User: The target is a YqcC family protein from Gammaproteobacteria: MTSTTPDRLYIAIAAELLDIRAEMSALQLWQSEAPCEEALASHAPFCVDTLEFTQWVQFVFLVRMHKVIEQRQPLPQSCDIAPMAEEYFKQHGGAGNALINSLRRVDDLISGRADAALKRAPLSS

The starting nanobody, numbered sequentially along its chain, is: QVQLQESGGGLVQPGGSLRLSCAASGSISSFYNMGWYRQPPGKQREWVATIFSGGMTFYADSVKGRFAISRDNAKNTVYLQMNDLKPEDTAVYYCNALRNGRRSWGQGTQVTVSS

Folding the sequences together gives this model.
């Protein structure tokens, strides 16, 4: 039995995940080589002990969310990634606003703050 | 590459407090994530706490509310204030700094909590 989450929410999140990849690529933050298996297996929040934030986004968060959407698994009850993105770009200068905004929209969609984000959903929704 | 040296460990009774210090040699940029790990006797090393250069902090569930991580960027030093210590907090405590996927580790400082 599939999740009770409406298809339009999965579609909206999937669109943001594609934008996140594109935005990371434009910032030259998308890596060709994955971190080692031990680093990816961290139990710390955001793998703060083993990964840079952008590695966590690419190799942990996006991988997990694509699976959740593809298999129609239940979404997490909450998501609060944008503050980590803000912290990352504070240290690297302000080039990351588009990526931060995409992550904030995902946070809102997952956390049920989604009314504004769903208004931006594709016409087919 | 940065070198890290922990200090402040010792023997303390249950309910007591200790403050660990981790002094870094060489330059630490504001970008550096720094953290504390511990290795209890006969067990694997486990993550305790992390602080970002901007001040954001994260804690393992077992230490939340009892431990506080902080940093003094002018001194290139990270601290771990450990309050309400319990026998299960007994471990060698290691400082860690992570930058660009590379970890630097200190040599460790022993904390022993026993009555």
């Amino acid at each position: 039995m599939t999740s009770t989450t409406p298809d339009r929410l999965y579609i909206a999140i999937a669109a943001e995940l594609l934008d996140i990849r594109a935005e990371m690529s434009a910032l030259q933050l998308w890596q060709s080589e994955a971190p080692c298996e031990e680093a990816l297996a961290s139990h710390a929040p955001f793998c703060v002990d083993t990964l840079e934030f952008t590695q966590w986004v690419q190799f942990v968060f996006l991988v997990r969310m694509h699976k959740v959407i593809e298999q129609r698994q239940p979404l997490p009850q909450s998501c609060d990634i944008a503050p980590m993105a803000e912290e990352y770009f504070k240290q690297h200068g302000g080039a990351g606003n588009a990526l931060i905004n995409s992550l904030r929209r995902v946070d809102d969609l997952i956390s049920g703050r989604a009314d504004a984000a769903l208004k931006r959903a594709p016409l087919s929704s | 590459q940065v070198q890290l040296q922990e200090s402040g460990g010792g023997l303390v009774q249950p309910g007591g407090s200790l403050r660990l210090s981790c002094a870094a040699s060489g330059s630490i940029s504001s970008f550096y994530n720094m953290g504390w790990y511990r290795q209890p006797p006969g067990k694997q090393r486990e993550w305790v706490a992390t602080i970002f250069s901007g001040g954001m902090t994260f804690y393992a569930d077992s230490v939340k509310g009892r431990f506080a991580i902080s940093r003094d960027n002018a001194k290139n030093t990270v601290y771990l204030q450990m309050n309400d210590l319990k026998p299960e907090d007994t471990a060698v405590y290691y400082c860690n700094a992570l930058r660009n996927g590379r970890r630097s580790w200190g040599q460790g400082t022993q904390v022993t909590v026993s009555s």

Expert: Every structure and outcome here is a computed prediction, not a measurement.

User: Categorise the binder replacements Asn33Val + Leu98His: predicted to be affinity-enhancing, affinity-reducing or affinity-neutral?

Expert: Affinity-reducing, by prediction, so the starting design remains the incumbent. The positions lie in CDR1 and CDR3, but neither design docks reliably, so contacts cannot explain the difference.

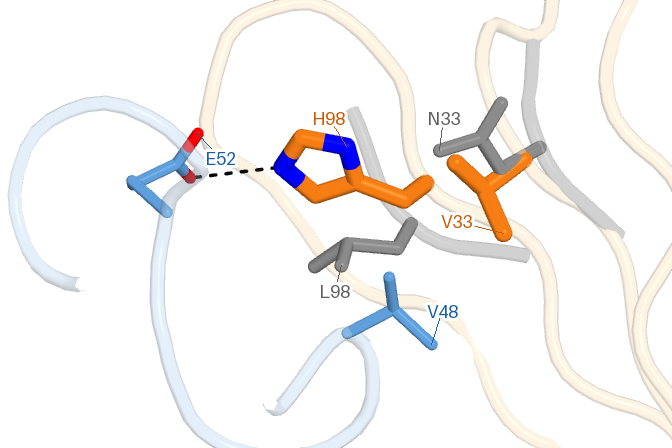
Asn33Val + Leu98His near target Val48 and Glu52, old binder overlaid on the new pose, with old side chains gray, new ones orange and target residues blue. Here and below, any dashes link polar atoms that lie close in one sampled model; the description keeps to bonds found in a majority of the models.

User: How does Phe58Leu alter the way the binder recognises the target?

Expert: Predicted recognition improves, and this candidate becomes the incumbent. A credible pose emerges, with Leu58 in CDR2 resting against target Val48. Leucine may fit this hydrophobic spot better than a bulky ring.

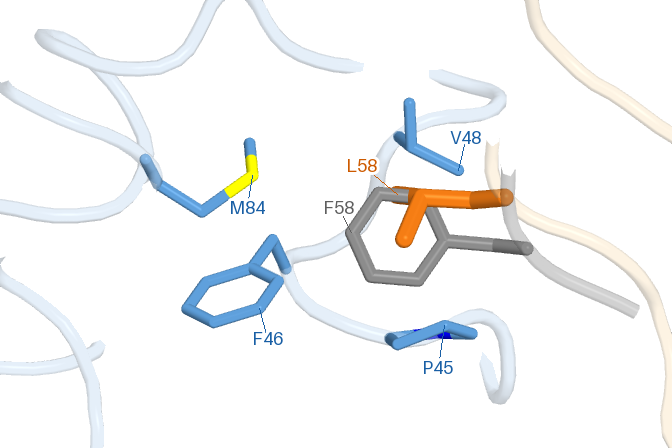
Phe58Leu beside target Pro45, Phe46, Val48 and Met84.

User: Would Leu58His bind more weakly than the incumbent, or more strongly?

Expert: Far more weakly, the prediction says. Leucine covers target Val48, whereas histidine leaves the pose uncertain. A polar ring probably suits that nonpolar surface poorly.

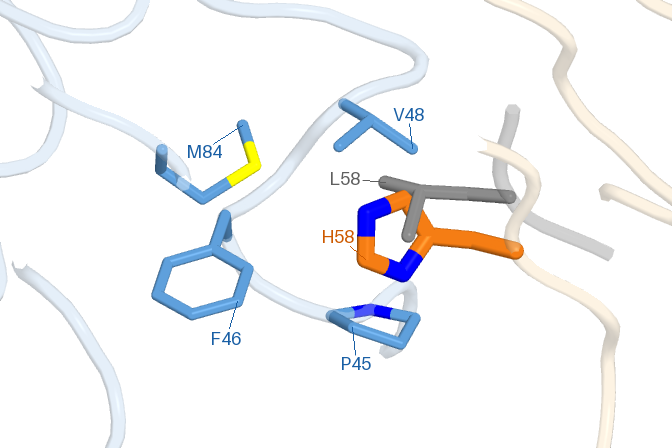
Leu58His beside target Pro45, Phe46, Val48 and Met84.

User: In terms of binding, is Leu58Val an improvement or a regression?

Expert: A predicted regression, with no dependable pose, so Leu58 stays. Valine is still hydrophobic, but may be too short to reach target Val48 as leucine does.

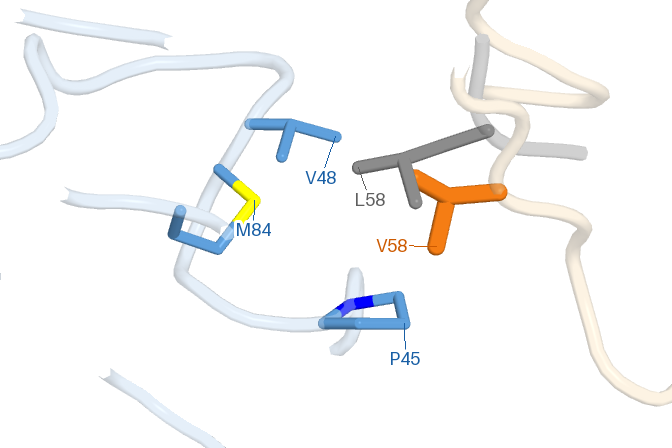
Leu58Val beside target Pro45, Val48 and Met84.

User: Should I prioritise Phe52Arg when choosing which binders to make?

Expert: No, predicted binding falls sharply. The binder's Phe52, in CDR2, lies against target Val48, Met84 and Glu87. Arginine could in principle pair with that glutamate, yet no clear pose forms, suggesting that the nonpolar packing matters more.

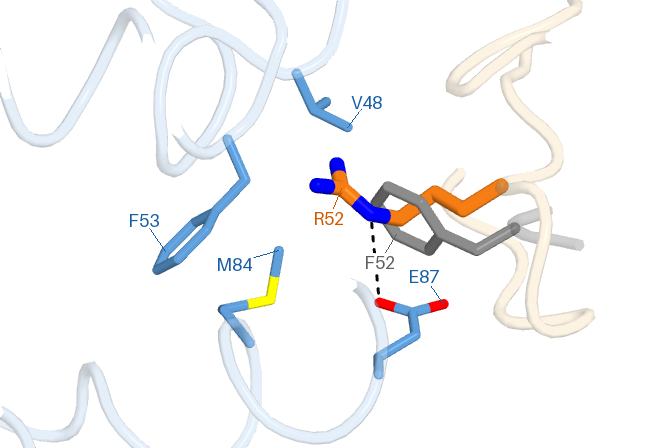
Phe52Arg among target Val48, Phe53, Met84 and Glu87.

User: Does Tyr32His undermine what the incumbent already does well?

Expert: Yes, severely, according to the prediction. Tyr32 in CDR1 has no consistent target contact in the incumbent, yet with histidine the docking becomes unreliable. The contacts do not explain this loss.

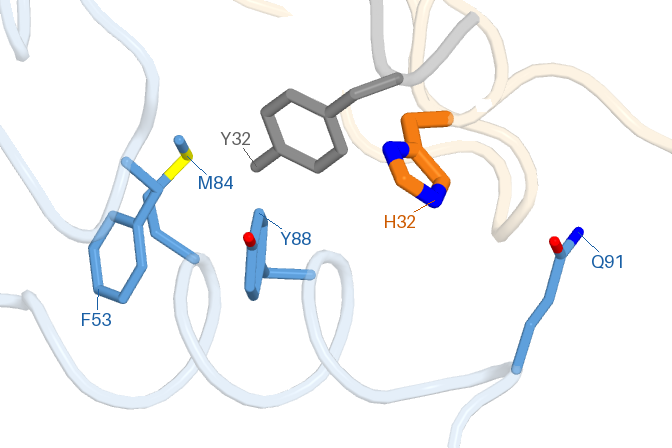
Tyr32His with target Phe53, Met84, Tyr88 and Gln91.

User: How would you categorise the expected effect of Tyr32Ala + Gly101Asn on affinity?

Expert: Strongly affinity-reducing, in the prediction. The incumbent's Gly101, in CDR3, hydrogen-bonds through its backbone to target Glu52, while this candidate has no settled pose. Asparagine may restrict that backbone, but losing the Tyr32 ring could equally be responsible.

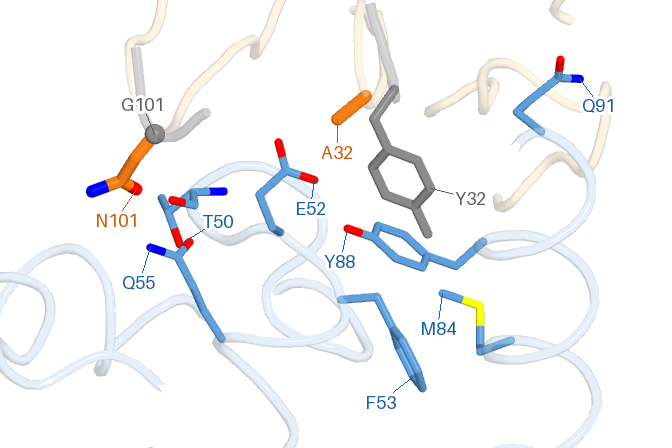
Tyr32Ala + Gly101Asn with target Thr50, Glu52, Phe53, Gln55, Met84, Tyr88 and Gln91.

User: What does Phe52His do to recognition?

Expert: Modelled recognition worsens greatly. Packing against target Val48, Met84 and Glu87 gives way to an uncertain pose. A ring alone seems insufficient when it is smaller and more polar.

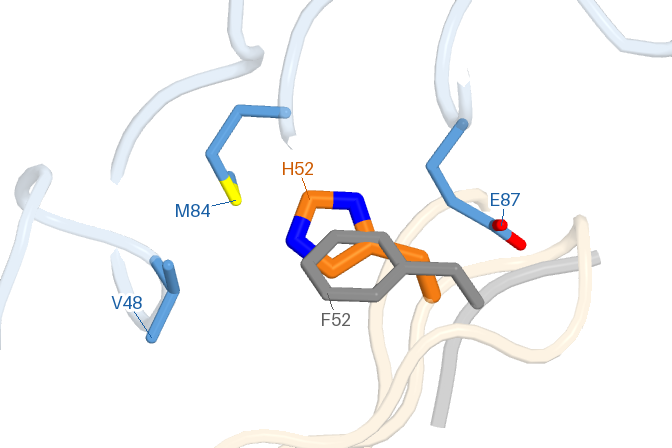
Phe52His among target Val48, Met84 and Glu87.

User: Would Phe52Tyr + Arg103Leu be a weaker or stronger binder than the incumbent?

Expert: Much weaker, by prediction, with no convincing pose. Tyrosine adds a hydroxyl where Phe52 meets the target, while leucine cannot make the side-chain hydrogen bond from CDR3's Arg103 to the backbone of target Asp49. Either could be costly.

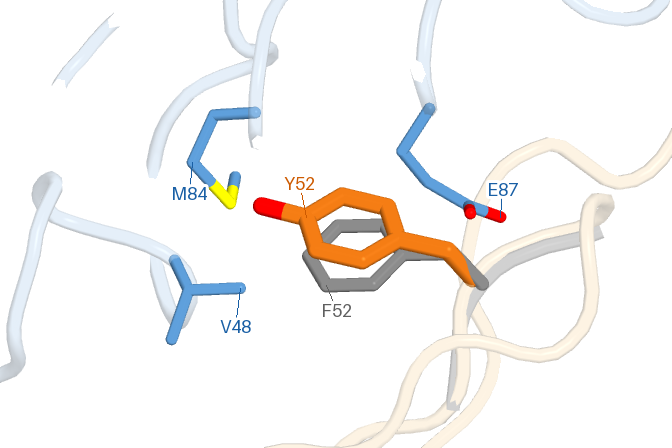
Phe52Tyr, overlaid on the earlier pose, among target Val48, Met84 and Glu87.

User: Is Phe52Glu an improvement or a regression?

Expert: A large predicted regression. Phenylalanine's packing disappears along with any trustworthy pose. A negative charge plausibly fares badly beside the target's nonpolar Val48 and Met84 and acidic Glu87.

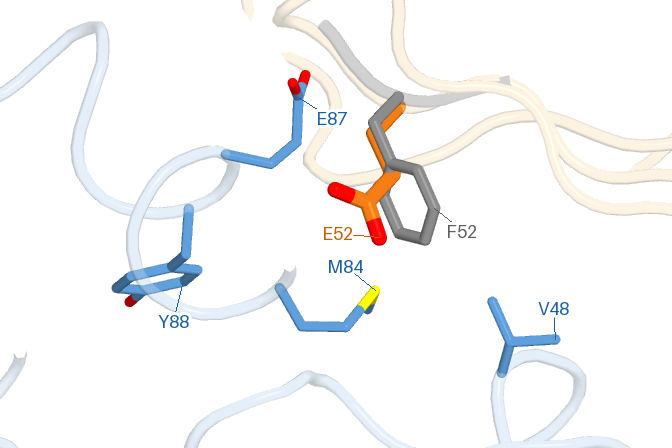
Phe52Glu, overlaid on the earlier pose, among target Val48, Met84, Glu87 and Tyr88.

User: Does Phe31Ile + Leu98His deserve priority?

Expert: Yes, predicted binding rises, and both replacements join Leu58 in the incumbent. Leu98 only grazes target Glu52, whereas His98 hydrogen-bonds to it. In CDR1, Phe31 has no lasting contact and Ile31 just brushes target Gln91. A polar partner for the glutamate is a plausible explanation, though neither replacement is tested alone.

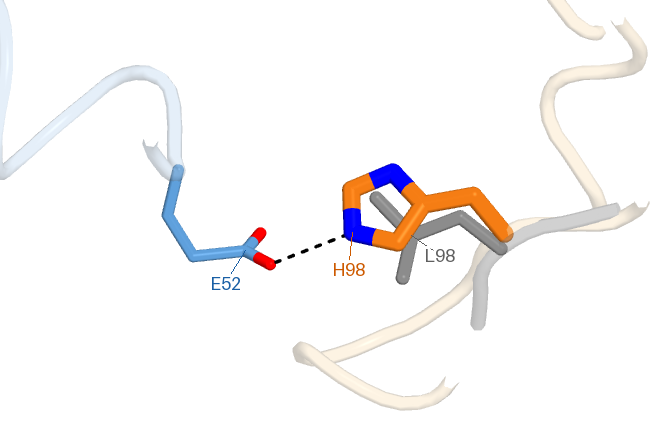
Leu98His beside target Glu52, with the old binder overlaid on the new pose.

User: Does Thr50Gly + Ser53Asn undermine the incumbent's strengths?

Expert: Yes, the prediction is far worse. In CDR2, glycine gives up the packing of binder Thr50 against target Val48. Ser53 lightly touches target Glu87 and Gln91, and Asn53 only Glu87. Binder Tyr37 gains a hydrogen bond to target Asp49, but Arg103 loses its bond to that residue's backbone. Uncovering Val48 may contribute, though the replacements' effects cannot be separated.

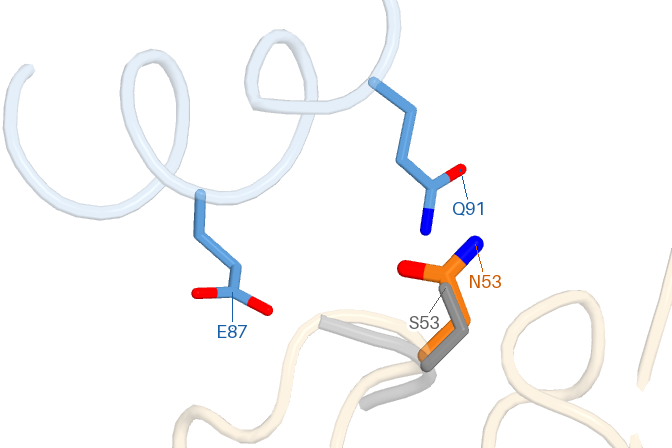
Ser53Asn near target Glu87 and Gln91, with the old binder overlaid on the new pose.

User: Which predicted affinity category fits Asn33His + Leu58Arg?

Expert: Affinity-reducing, by a wide computed margin. The incumbent's Asn33 hydrogen-bonds to target Gln91 and its Leu58 covers target Val48, but this candidate cannot be placed reliably. Charge at a hydrophobic spot and a disturbed hydrogen bond are both possible causes.

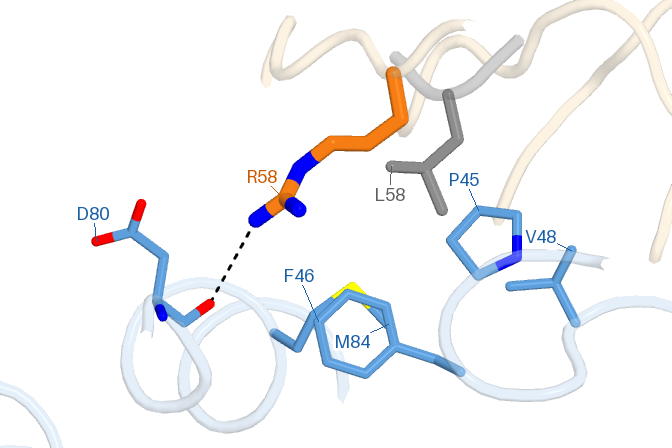
Leu58Arg with target Pro45, Phe46, Val48, Asp80 and Met84.

User: How does Phe52Val alter recognition?

Expert: Predicted recognition worsens, so Phe52 stays. Valine still meets target Glu87 but loses Val48 and Met84, probably for lack of reach. Elsewhere, binder His98 gains packing against target Thr50 and Leu51, and Tyr37 bonds to target Asp49 while Arg103 lets go of that residue's backbone.

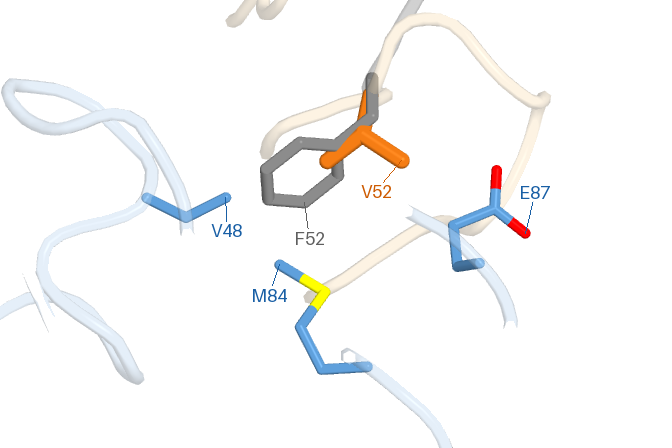
Phe52Val among target Val48, Met84 and Glu87, with the old binder overlaid on the new pose.

User: Would Met56Lys bind more weakly or more strongly?

Expert: More strongly, by prediction, making it the incumbent. Met56 in CDR2 lies against target Pro83, Met84 and Glu87, and lysine keeps the latter two. Binder Tyr32 also now packs against target Glu87 and Tyr88. Lysine's long chain may preserve packing while its charge complements Glu87, although no salt bridge is evident.

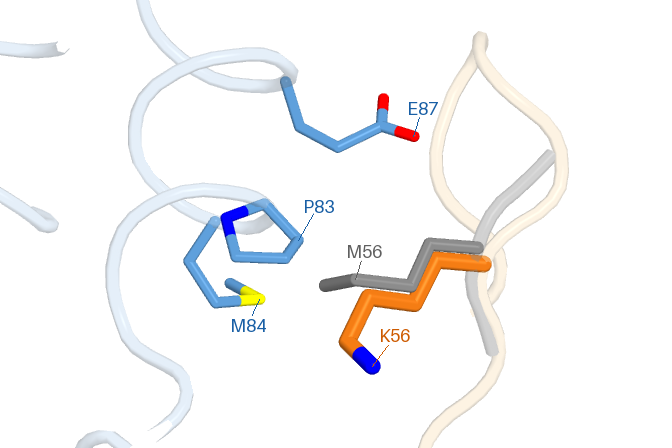
Met56Lys beside target Pro83, Met84 and Glu87.

User: Is Asn33Gln an improvement or a regression over this incumbent?

Expert: Neither; it is predicted to perform on par, and the incumbent stands. Asn33 now only skims target Val48, as does glutamine. Binder Tyr32 gains contact with target Gln91 while Phe52 loses target Val48, changes that may cancel.

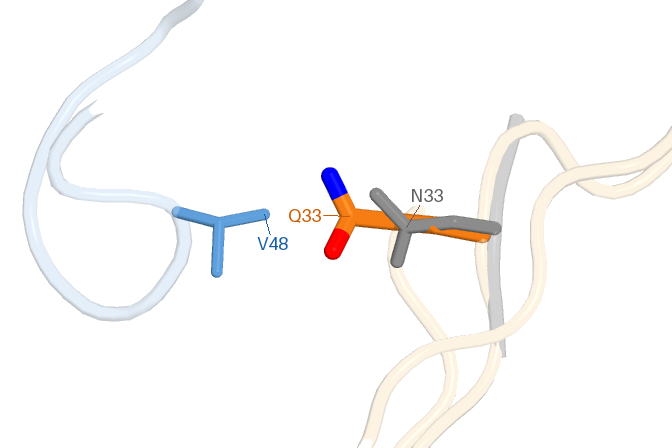
Asn33Gln near target Val48.

User: Should I prioritise Asn33Gln + Ser53Ile?

Expert: Yes, expected binding rises, and both are kept. Ser53 merely brushes target Glu87, Lys90 and Gln91, whereas Ile53 packs against Lys90, presumably along its hydrocarbon stem. Gln33 still skims target Val48, while binder Tyr32 gains target Gln91 and Leu58 gains target Met84. Since Asn33Gln alone is neutral, Ser53Ile appears to supply the gain, at least alongside Gln33.

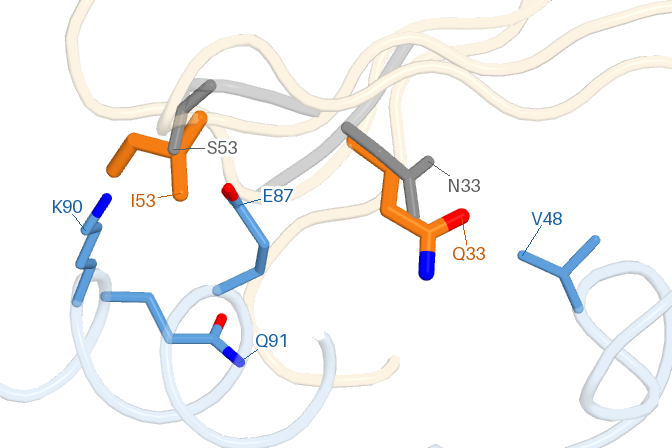
Asn33Gln + Ser53Ile with target Val48, Glu87, Lys90 and Gln91.

User: Which design is best overall?

Expert: The one carrying Phe31Ile + Asn33Gln + Ser53Ile + Met56Lys + Phe58Leu + Leu98His. It is predicted to be far better than the start, with a confidently modelled interface.

Its sequence is: QVQLQESGGGLVQPGGSLRLSCAASGSISSIYQMGWYRQPPGKQREWVATIFIGGKTLYADSVKGRFAISRDNAKNTVYLQMNDLKPEDTAVYYCNAHRNGRRSWGQGTQVTVSS

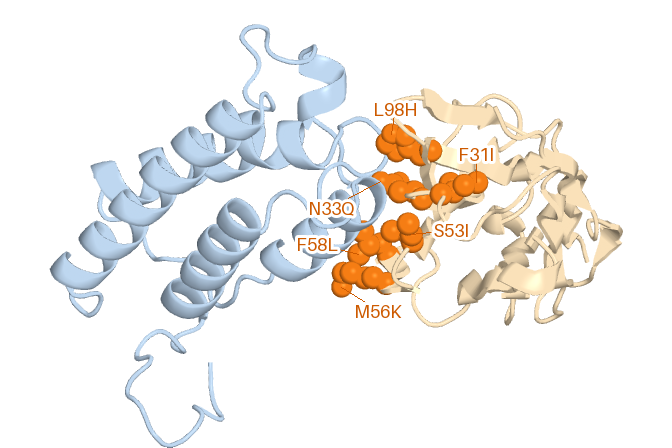
The final complex, target pale blue and binder pale orange, with side chains that differ from the start as orange spheres.

User: What does this target want from a binder?

Expert: The predictions favour hydrophobic cover over the target's loop residue Val48 and helical Met84, supplied by binder Phe52 and Leu58. Along that loop, framework Trp47 lies against target Ala44, Pro45, Val48 and Asp49, and framework Tyr37 against Asp49. CDR3 adds hydrogen bonds, from His98 to target Glu52 and from Arg103 to the target backbone, now at Val48.

On the helical surface, they favour aromatic Tyr32 against target Glu87, Tyr88 and Gln91, nonpolar Ile53 against target Lys90, and long, positive Lys56 beside target Met84 and Glu87. The backbone of binder Gly54 also bonds to that glutamate.

They disfavour polar, charged or shorter side chains at binder positions 52 and 58, phenylalanine at 58, and histidine at 32. Replacing binder Thr50, Gly101 or Arg103 also looks risky, though that evidence comes only from paired replacements.